Designing a minibinder against an Actinomycetota nitroreductase

Target nitroreductase: MAEPIWGDWGPKLMNKAHWVVLTLSGGRLLNKPFGMPLVELHTVGRKSGLPRSCYLTTPVHDDQRIVLVASKGGDDRHPDWYRNLVASPDAELVLDGERLRVHARTATPDEKAELWPQVVKAYRGYANYQKRTTRDIPLVICELV

Starting minibinder: HLDIENMTDKEMIELAAFVVKEVLKDEGRKKATKEEIREMAKDSEIIMALYGAEGDLVEELEDYFEKEFLE

The two are predicted to dock like this:
Amino acid sequence: MAEPIWGDWGPKLMNKAHWVVLTLSGGRLLNKPFGMPLVELHTVGRKSGLPRSCYLTTPVHDDQRIVLVASKGGDDRHPDWYRNLVASPDAELVLDGERLRVHARTATPDEKAELWPQVVKAYRGYANYQKRTTRDIPLVICELV
Amino acid sequence: HLDIENMTDKEMIELAAFVVKEVLKDEGRKKATKEEIREMAKDSEIIMALYGAEGDLVEELEDYFEKEFLE
């Protein structure tokens, strides 16, 4: 259903973005495209009740669960997709072209402590985002149904 | 200066707008239609996600791109 993922401008934008990022990073290509799998997340808007979707990446996943990080770039506010999932935790996502039904929940403090090193290992930027805010950035565990 | 791994959503949106500007320039253009802006905003959200940004930004991208590029 969500095929193709790119519009006509997508390849041109991606190619240019790659060059700009490489230039701005001084020749370092940090967190290369496809380093963390792309997730298309489908939620229900908590106020509107209407379908919402967005794109994220997952730093940690296996056959049982897909972990998402509600960092919003270190903003003090939770991202809307997280608020939507808290209100309506049964959702769908697309990962590696496969549509999956999931039940989303916020990781407990113990679960986050266990997962956080893996999350940061996948993308160092998550540690930087946490430093910018006093908000304890939630990890969302999406369990396959 | 600009640290890709340490960018806020606002900084990522501004970078995405710079990328759009450069792509339009390659096409010999400075402006885009509203429909093109919607498409570019969706594509930009995907690209931002691949570089570690969280989603739910397409409306902000559309608003920013409209201010910069709408015909």

All structures and effects on binding described here were computed, and none was measured.

1. The first mutant carried R38K, in the binder's second helix, where Arg38 had no lasting contact with the target. Computed binding was essentially unchanged, so the starting design remained the running best. Lys38 did not engage the target either, which probably explains why exchanging these positive side chains mattered so little.

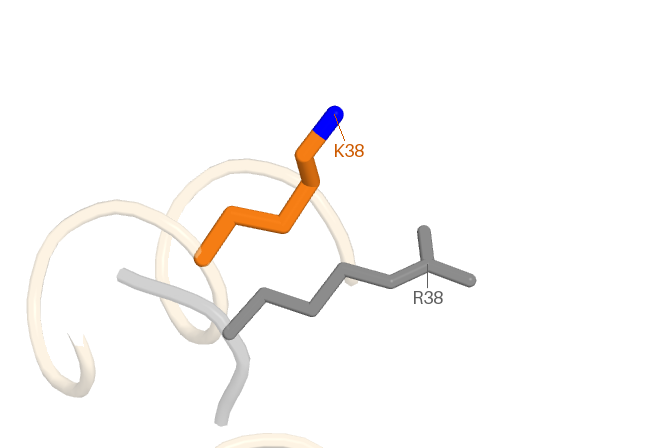
The binder's R38K change, with the old side chain gray and the new one orange; target residues, blue in the close-ups, are too distant to appear here. Dashes in these pictures mark polar contacts in a single prediction; the text goes by what most predictions agree on, which may be fewer bonds.

2. I46W enlarged a residue of the second helix that rested against the target's Ile5, Trp6, Leu38 and Tyr55. The mutant was a poorer predicted binder and was dropped. It could not be placed reliably on the target, so its contacts are unknown, but an indole ring may be too bulky for the hydrophobic space that held isoleucine.

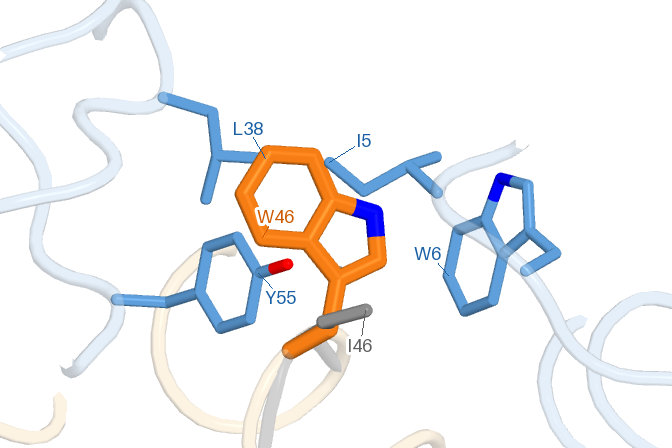
I46W overlaid on the earlier design's pose, with target residues Ile5, Trp6, Leu38 and Tyr55.

3. In the binder's first helix, D26Y replaced an aspartate that formed a salt bridge with target Lys16. Computed binding went down, and Asp26 stayed. No dependable binding arrangement emerged for the mutant. Tyrosine carries no negative charge, so losing the pairing with lysine is a plausible cause.

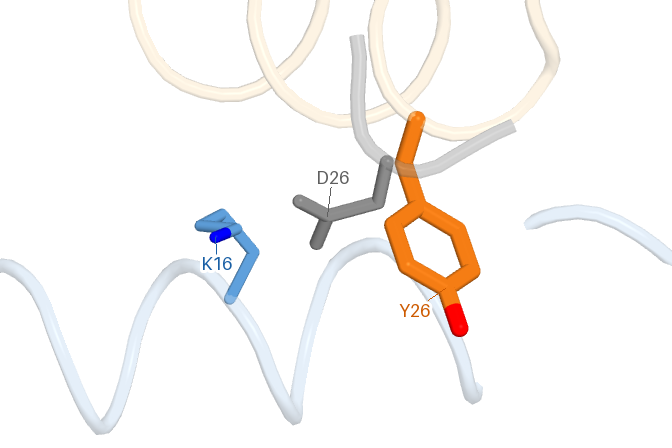
D26Y beside the target's Lys16.

4. D43E lengthened an acidic side chain in the second helix. Binder Asp43 lay against target Trp6 and Gly10 and hydrogen-bonded to the target backbone at Gly7 and Gly10. The modelled interaction was about as strong as before, and the change was not kept. Glu43 preserved those bonds and also leaned on target Gly7 and Trp9, suggesting that either carboxylate could reach the same backbone groups.

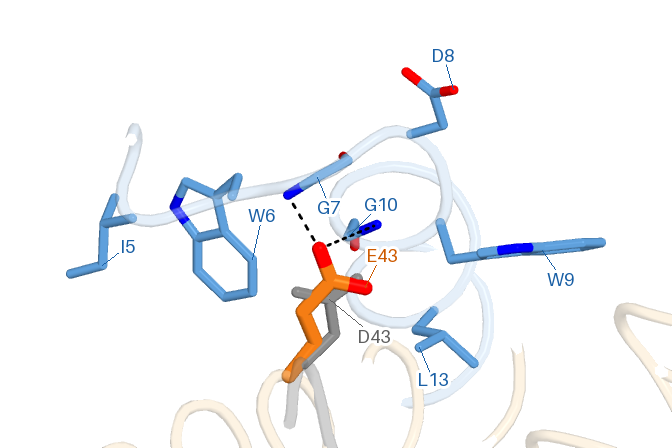
D43E with the target's Ile5 through Gly10 and Leu13.

5. G52Y put an aromatic ring in the loop after the second helix, where binder Gly52 only grazed target Tyr123, Tyr126 and Tyr129. This was predicted to weaken binding, and glycine was retained. The mutant's position on the target was uncertain. The ring may have lacked room, or the loop may need a backbone shape that glycine adopts more easily.

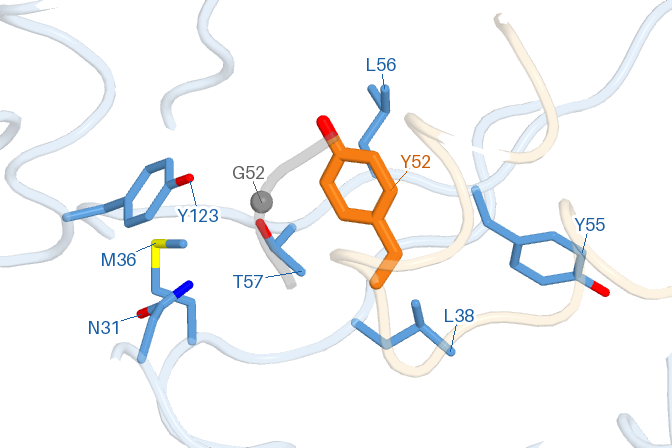
G52Y superimposed on the earlier design's pose, among target residues including Asn31, Leu38, Tyr55 and Tyr123.

6. The next mutant combined N6T/F18V/I46L/E54I. Binder Asn6 hydrogen-bonded to target Arg132, Phe18 touched target Val20, and Ile46 occupied the patch around target Trp6. Binder Glu54 met target Leu56 and hydrogen-bonded to target Ser71 and the backbone of Lys72 and Gly73. The modelled interface deteriorated, and the set was discarded. No trustworthy complex was predicted. Isoleucine could not have supplied the side-chain hydrogen bonds of Glu54, although any of the changes might have contributed.

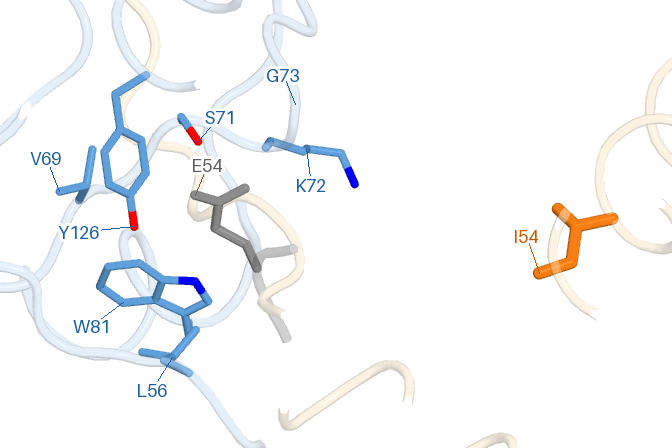
E54I laid onto the earlier design's pose, near target residues including Leu56, Ser71, Lys72 and Gly73.

7. E5L/V19T/I46L/L50I altered binder Glu5, which formed a salt bridge with target Arg124, along with several hydrophobic residues. Binder Val19 met target Leu13, Lys16 and Ala17, while binder Ile46 and Leu50 both touched target Trp6 and Leu38. Computed binding fell, leaving the running best as it was. The mutant had no well-defined placement. Lost charge pairing, added polarity and altered side-chain branching were all possible causes, and their effects could not be separated.

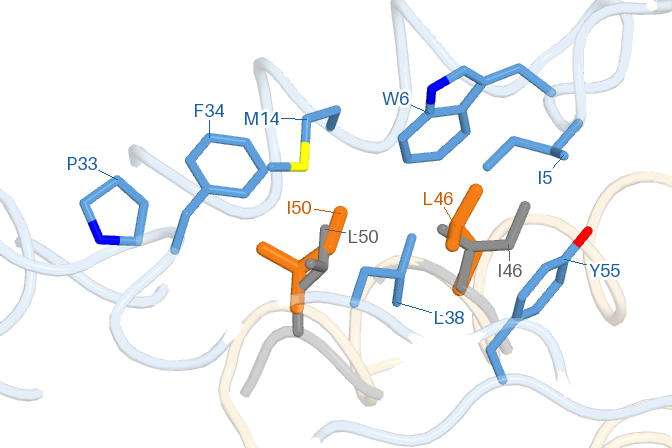
L50I and I46L with target residues including Trp6, Pro33, Leu38 and Tyr55.

8. D43A/Y51F removed polar groups from the second helix. Binder Asp43 bonded to the backbone of target Gly7 and Gly10; binder Tyr51 lay against target Val21 and Pro33, its backbone bonding to target Tyr123. Predicted binding held roughly level, and neither change was adopted here. Ala43 touched only target Trp6, while Phe51 met target Val21 and Phe34 and kept the backbone bond. Both the carboxylate and the hydroxyl seemed dispensable, unless opposing effects cancelled.

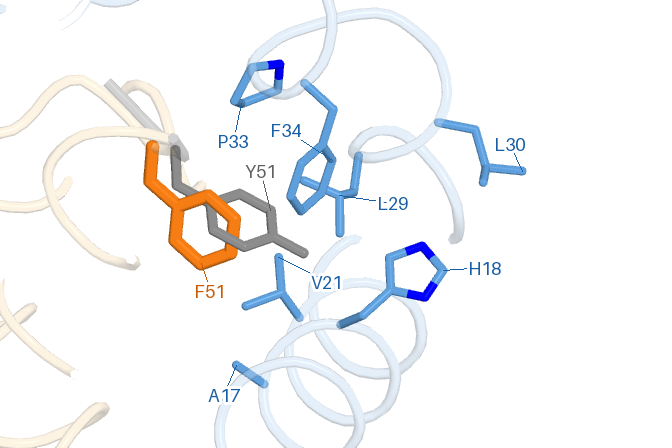
Y51F among target residues including Val21, Leu30, Pro33 and Phe34.

9. E36S shortened a glutamate of the second helix that lay against target Trp9. The modelled interaction got weaker, so Glu36 was kept. The prediction did not settle on a credible complex. Serine may be too short to cover the tryptophan, and it also tends to support a helix less well than glutamate.

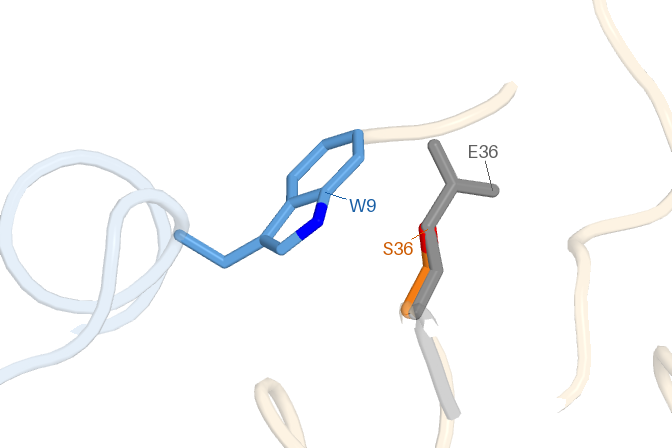
E36S overlaid on the earlier design's pose, next to target Trp9.

10. T8S/L15M/F18I/E45Q mostly involved glancing contacts: binder Thr8 with target Arg132, Leu15 with target Val20 and Leu24, and Glu45 with target Cys54 and Tyr55. Binder Phe18 sat more firmly against target Val20. The result was a poorer predicted binder, and it was set aside. With no reliable structure of the complex, the cause remained open. Like mutant 6, it lacked the Phe18 ring, but that loss was never tested alone.

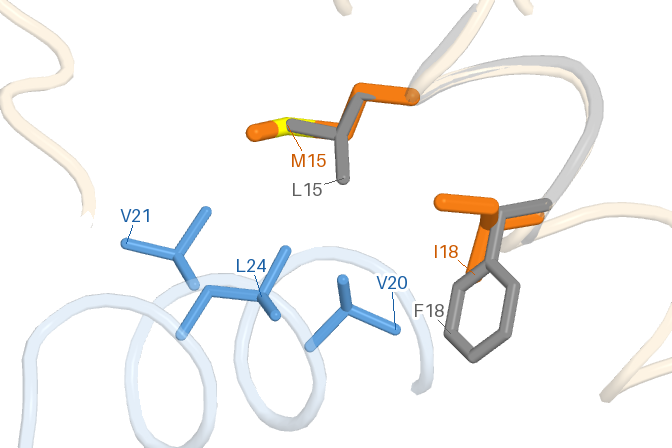
L15M and F18I facing target Val20, Val21 and Leu24.

11. E5Y/N6D/Y51F/E54N spanned separate regions of the binder. Near its amino terminus, Glu5 touched target Tyr123 and paired with target Arg124, and Asn6 bonded to target Arg132. Farther along, Tyr51 met target Val21 and Pro33, and Glu54 bonded to the target loop from Ser71 to Gly73. The modelled interface improved, and this mutant became the running best. Tyr5 lay along target Tyr123, Arg124 and Gly125, Asp6 formed a salt bridge with target Arg132, and Phe51 met target Val21 and Phe34. Asn54 found different hydrogen-bond partners in the target: the backbone of Thr57 and Val69, Tyr126 and, through its own backbone, Trp81. Aromatic packing and the rearranged bonds may both have helped, but this comparison isolated neither.

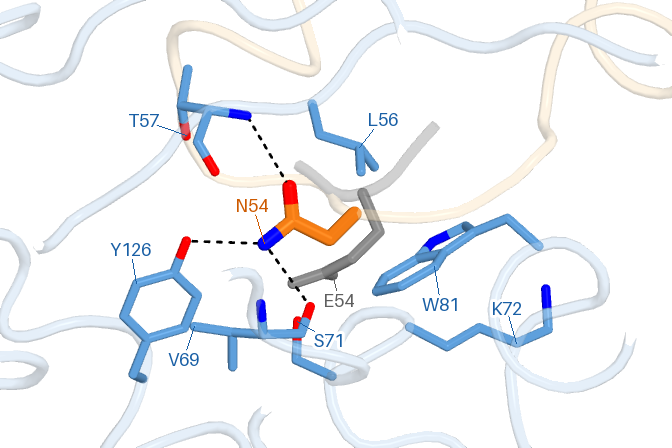
E54N surrounded by target residues including Thr57, Val69, Ser71, Trp81 and Tyr126.

12. A53Y enlarged a binder loop residue that only brushed target Tyr55. Computed binding went up, and the change was carried forward. Tyr53 made just light contact with target Lys72 and Gly73, which hardly explains the gain. Elsewhere, the backbones of binder Leu2 and Met7 gained hydrogen bonds to target Leu24 and Arg132, respectively, so the benefit may have come from a shift in how the binder sat.

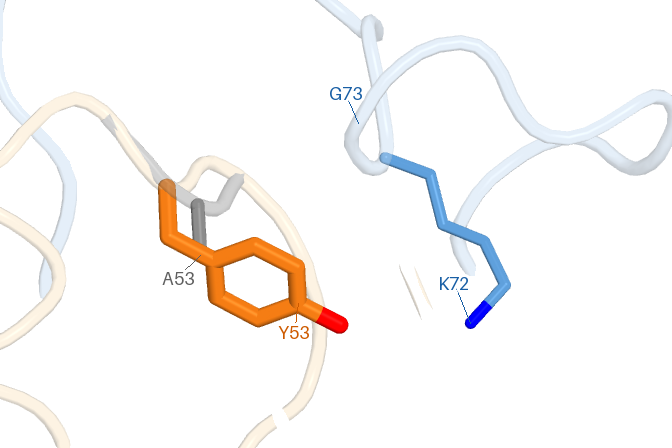
A53Y beside target Lys72 and Gly73.

13. Y5L exchanged an aromatic side chain for an aliphatic one. In the running best, Tyr5 touched target Phe34, Tyr123, Arg124 and Gly125, and its backbone bonded to target Asn128. The mutant was a far poorer predicted binder and was rejected. Leu5 reached target Tyr123, Gly125 and Tyr129 but not Phe34 or Arg124, and binder Leu2 lost its backbone bond to target Leu24. Hydrophobicity alone apparently could not replace tyrosine's broad, polar-tipped ring.

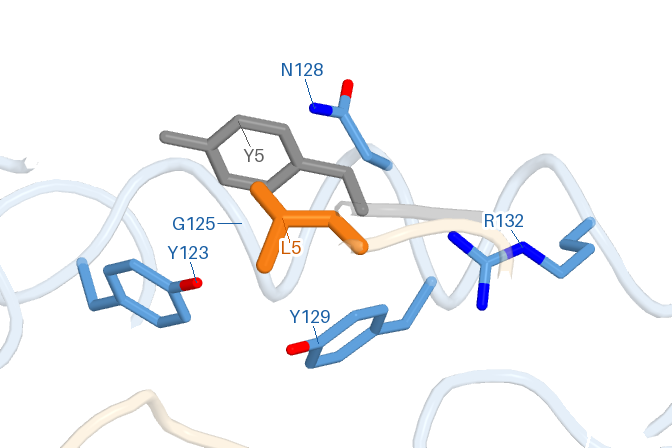
Y5L with the old binder laid onto the new pose, near target Tyr123, Gly125, Asn128, Tyr129 and Arg132.

14. V58K introduced a positive charge in the third helix, where binder Val58 had no persistent target contact. It was predicted to strengthen binding and joined the running best. Lys58 just reached target Ser53 and Tyr55. Meanwhile, binder Tyr5 gave up its contact with target Arg124, gained a hydrogen bond to target Tyr123 and settled against target Asn128 and Tyr129. Lysine's reach may have helped, though such faint contacts leave the reason unclear.

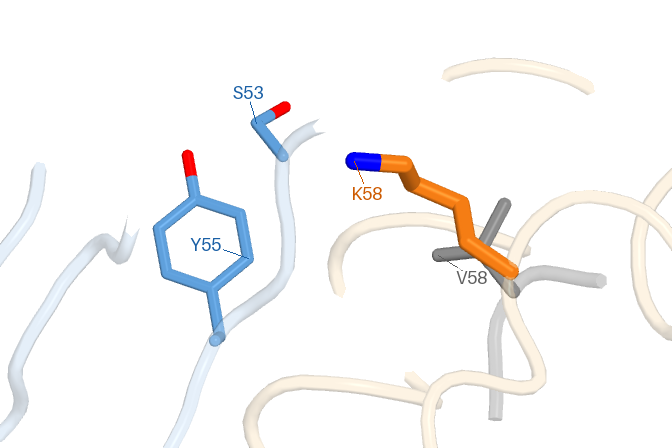
V58K near target Ser53 and Tyr55.

15. I4F placed a ring in the binder's amino-terminal loop, where Ile4 rested on target Val21. The modelled interaction weakened, and isoleucine stayed. Phe4 still touched that valine, but binder Leu2 lost its backbone bond to target Leu24, and binder Tyr5 no longer nestled against target Tyr123. The larger side chain probably disturbed its neighbours without finding a new partner.

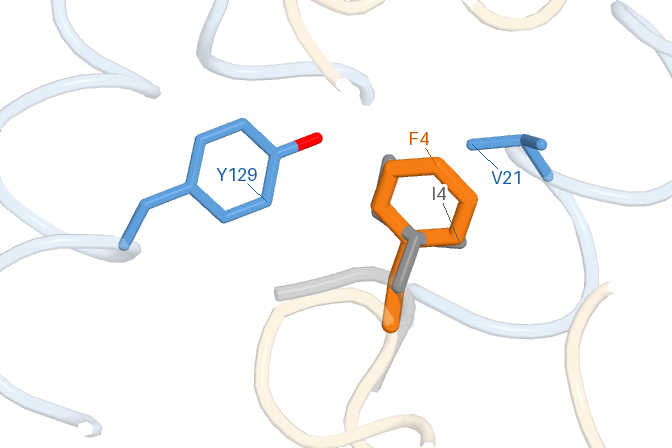
I4F with target Val21 and Tyr129.

16. Y5D substituted a short acid for the binder tyrosine that now hydrogen-bonded to target Tyr123 and lay against it and target Gly125, Asn128 and Tyr129. Computed binding dropped sharply, so Tyr5 was retained. Asp5 still touched the target's Gly125, Asn128 and Tyr129 and bonded to Asn128, but it lost Tyr123 entirely. Together with Y5L, this suggested that the site favors a large aromatic side chain over a smaller one, whether oily or charged.

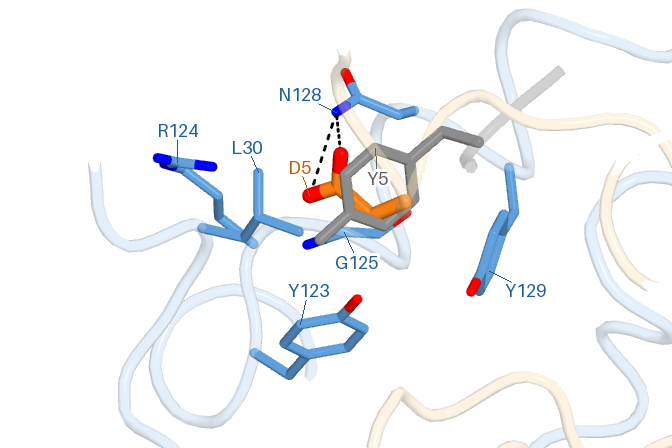
Y5D among target residues including Tyr123, Gly125, Asn128 and Tyr129.

17. D6S removed the charge from binder Asp6, which touched target Arg132 and formed a salt bridge with it. The mutant was about as good a predicted binder as the running best, which stayed in place. Ser6 kept the contact without the salt bridge. That charge pair evidently added little, perhaps because water competes well for such groups.

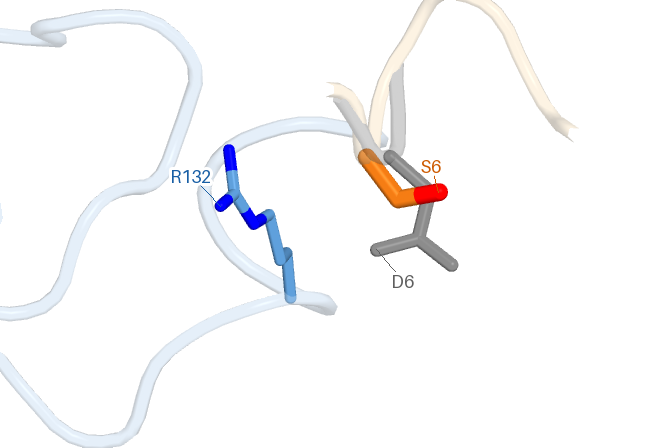
D6S next to target Arg132.

18. D6E/Y53R lengthened the binder acid paired with target Arg132 and replaced binder Tyr53. By now that tyrosine lay against target Lys72 and Gly73, its backbone bonding to both and to target Ser71. The modelled interaction got stronger, and both changes were kept. Glu6 only skimmed target Arg132, without a salt bridge. Arg53 preserved the backbone bonds but brought its positive charge near that same arginine, while binder Phe51 gained contact with target Leu30. These contacts do not clearly explain the improvement, and neither change can be credited alone.

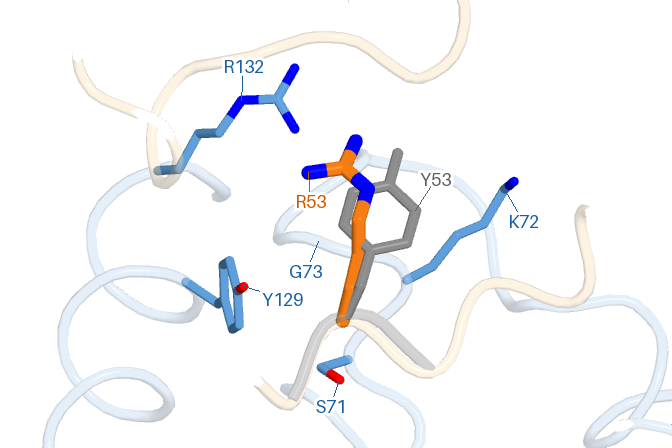
Y53R with target Ser71, Lys72, Gly73, Tyr129 and Arg132.

The best design overall carried E5Y/N6E/Y51F/A53R/E54N/V58K and was a far better predicted binder than the start, with a confidently modelled interface.

Final minibinder: HLDIYEMTDKEMIELAAFVVKEVLKDEGRKKATKEEIREMAKDSEIIMALFGRNGDLKEELEDYFEKEFLE

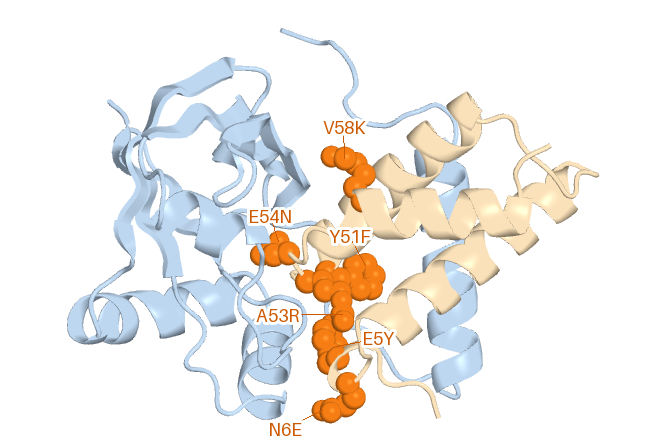
The whole final complex, with the target pale blue, the binder pale orange and the side chains that differ from the start as orange spheres.

Against this target, the predictions favored a hydrophobic helical face bordered by acids. Binder Val19, Val23, Met40, Ile46, Ile47 and Leu50 covered the surface around target Trp6, Trp9 and Leu13, and binder Phe18 met target Val20. At the border, binder Asp26 and Glu27 paired with target Lys16 and Lys12, while the long side chain of Glu36 lay against target Trp9.

In the binder's loops, the clearest predicted preference was for tyrosine at position 5, against the target stretch from Tyr123 to Tyr129, with isoleucine rather than phenylalanine at position 4. The models also favored glycine at 52 and a large residue, tyrosine or arginine, at 53, where the backbone bonded to target Ser71 through Gly73. Lysine was preferred to valine at 58, in the third helix. A nonpolar ring at 51 and a hydrogen-bonding asparagine at 54 fitted well, although these, like Arg53, were tested only in combinations. Binder positions 6, 38 and 43 appeared more tolerant.

The predictions argued against bulky rings at binder positions 4, 46 and 52, against trading Asp26 for tyrosine or Glu36 for serine, and most strongly against replacing Tyr5 with a smaller aliphatic or acidic side chain.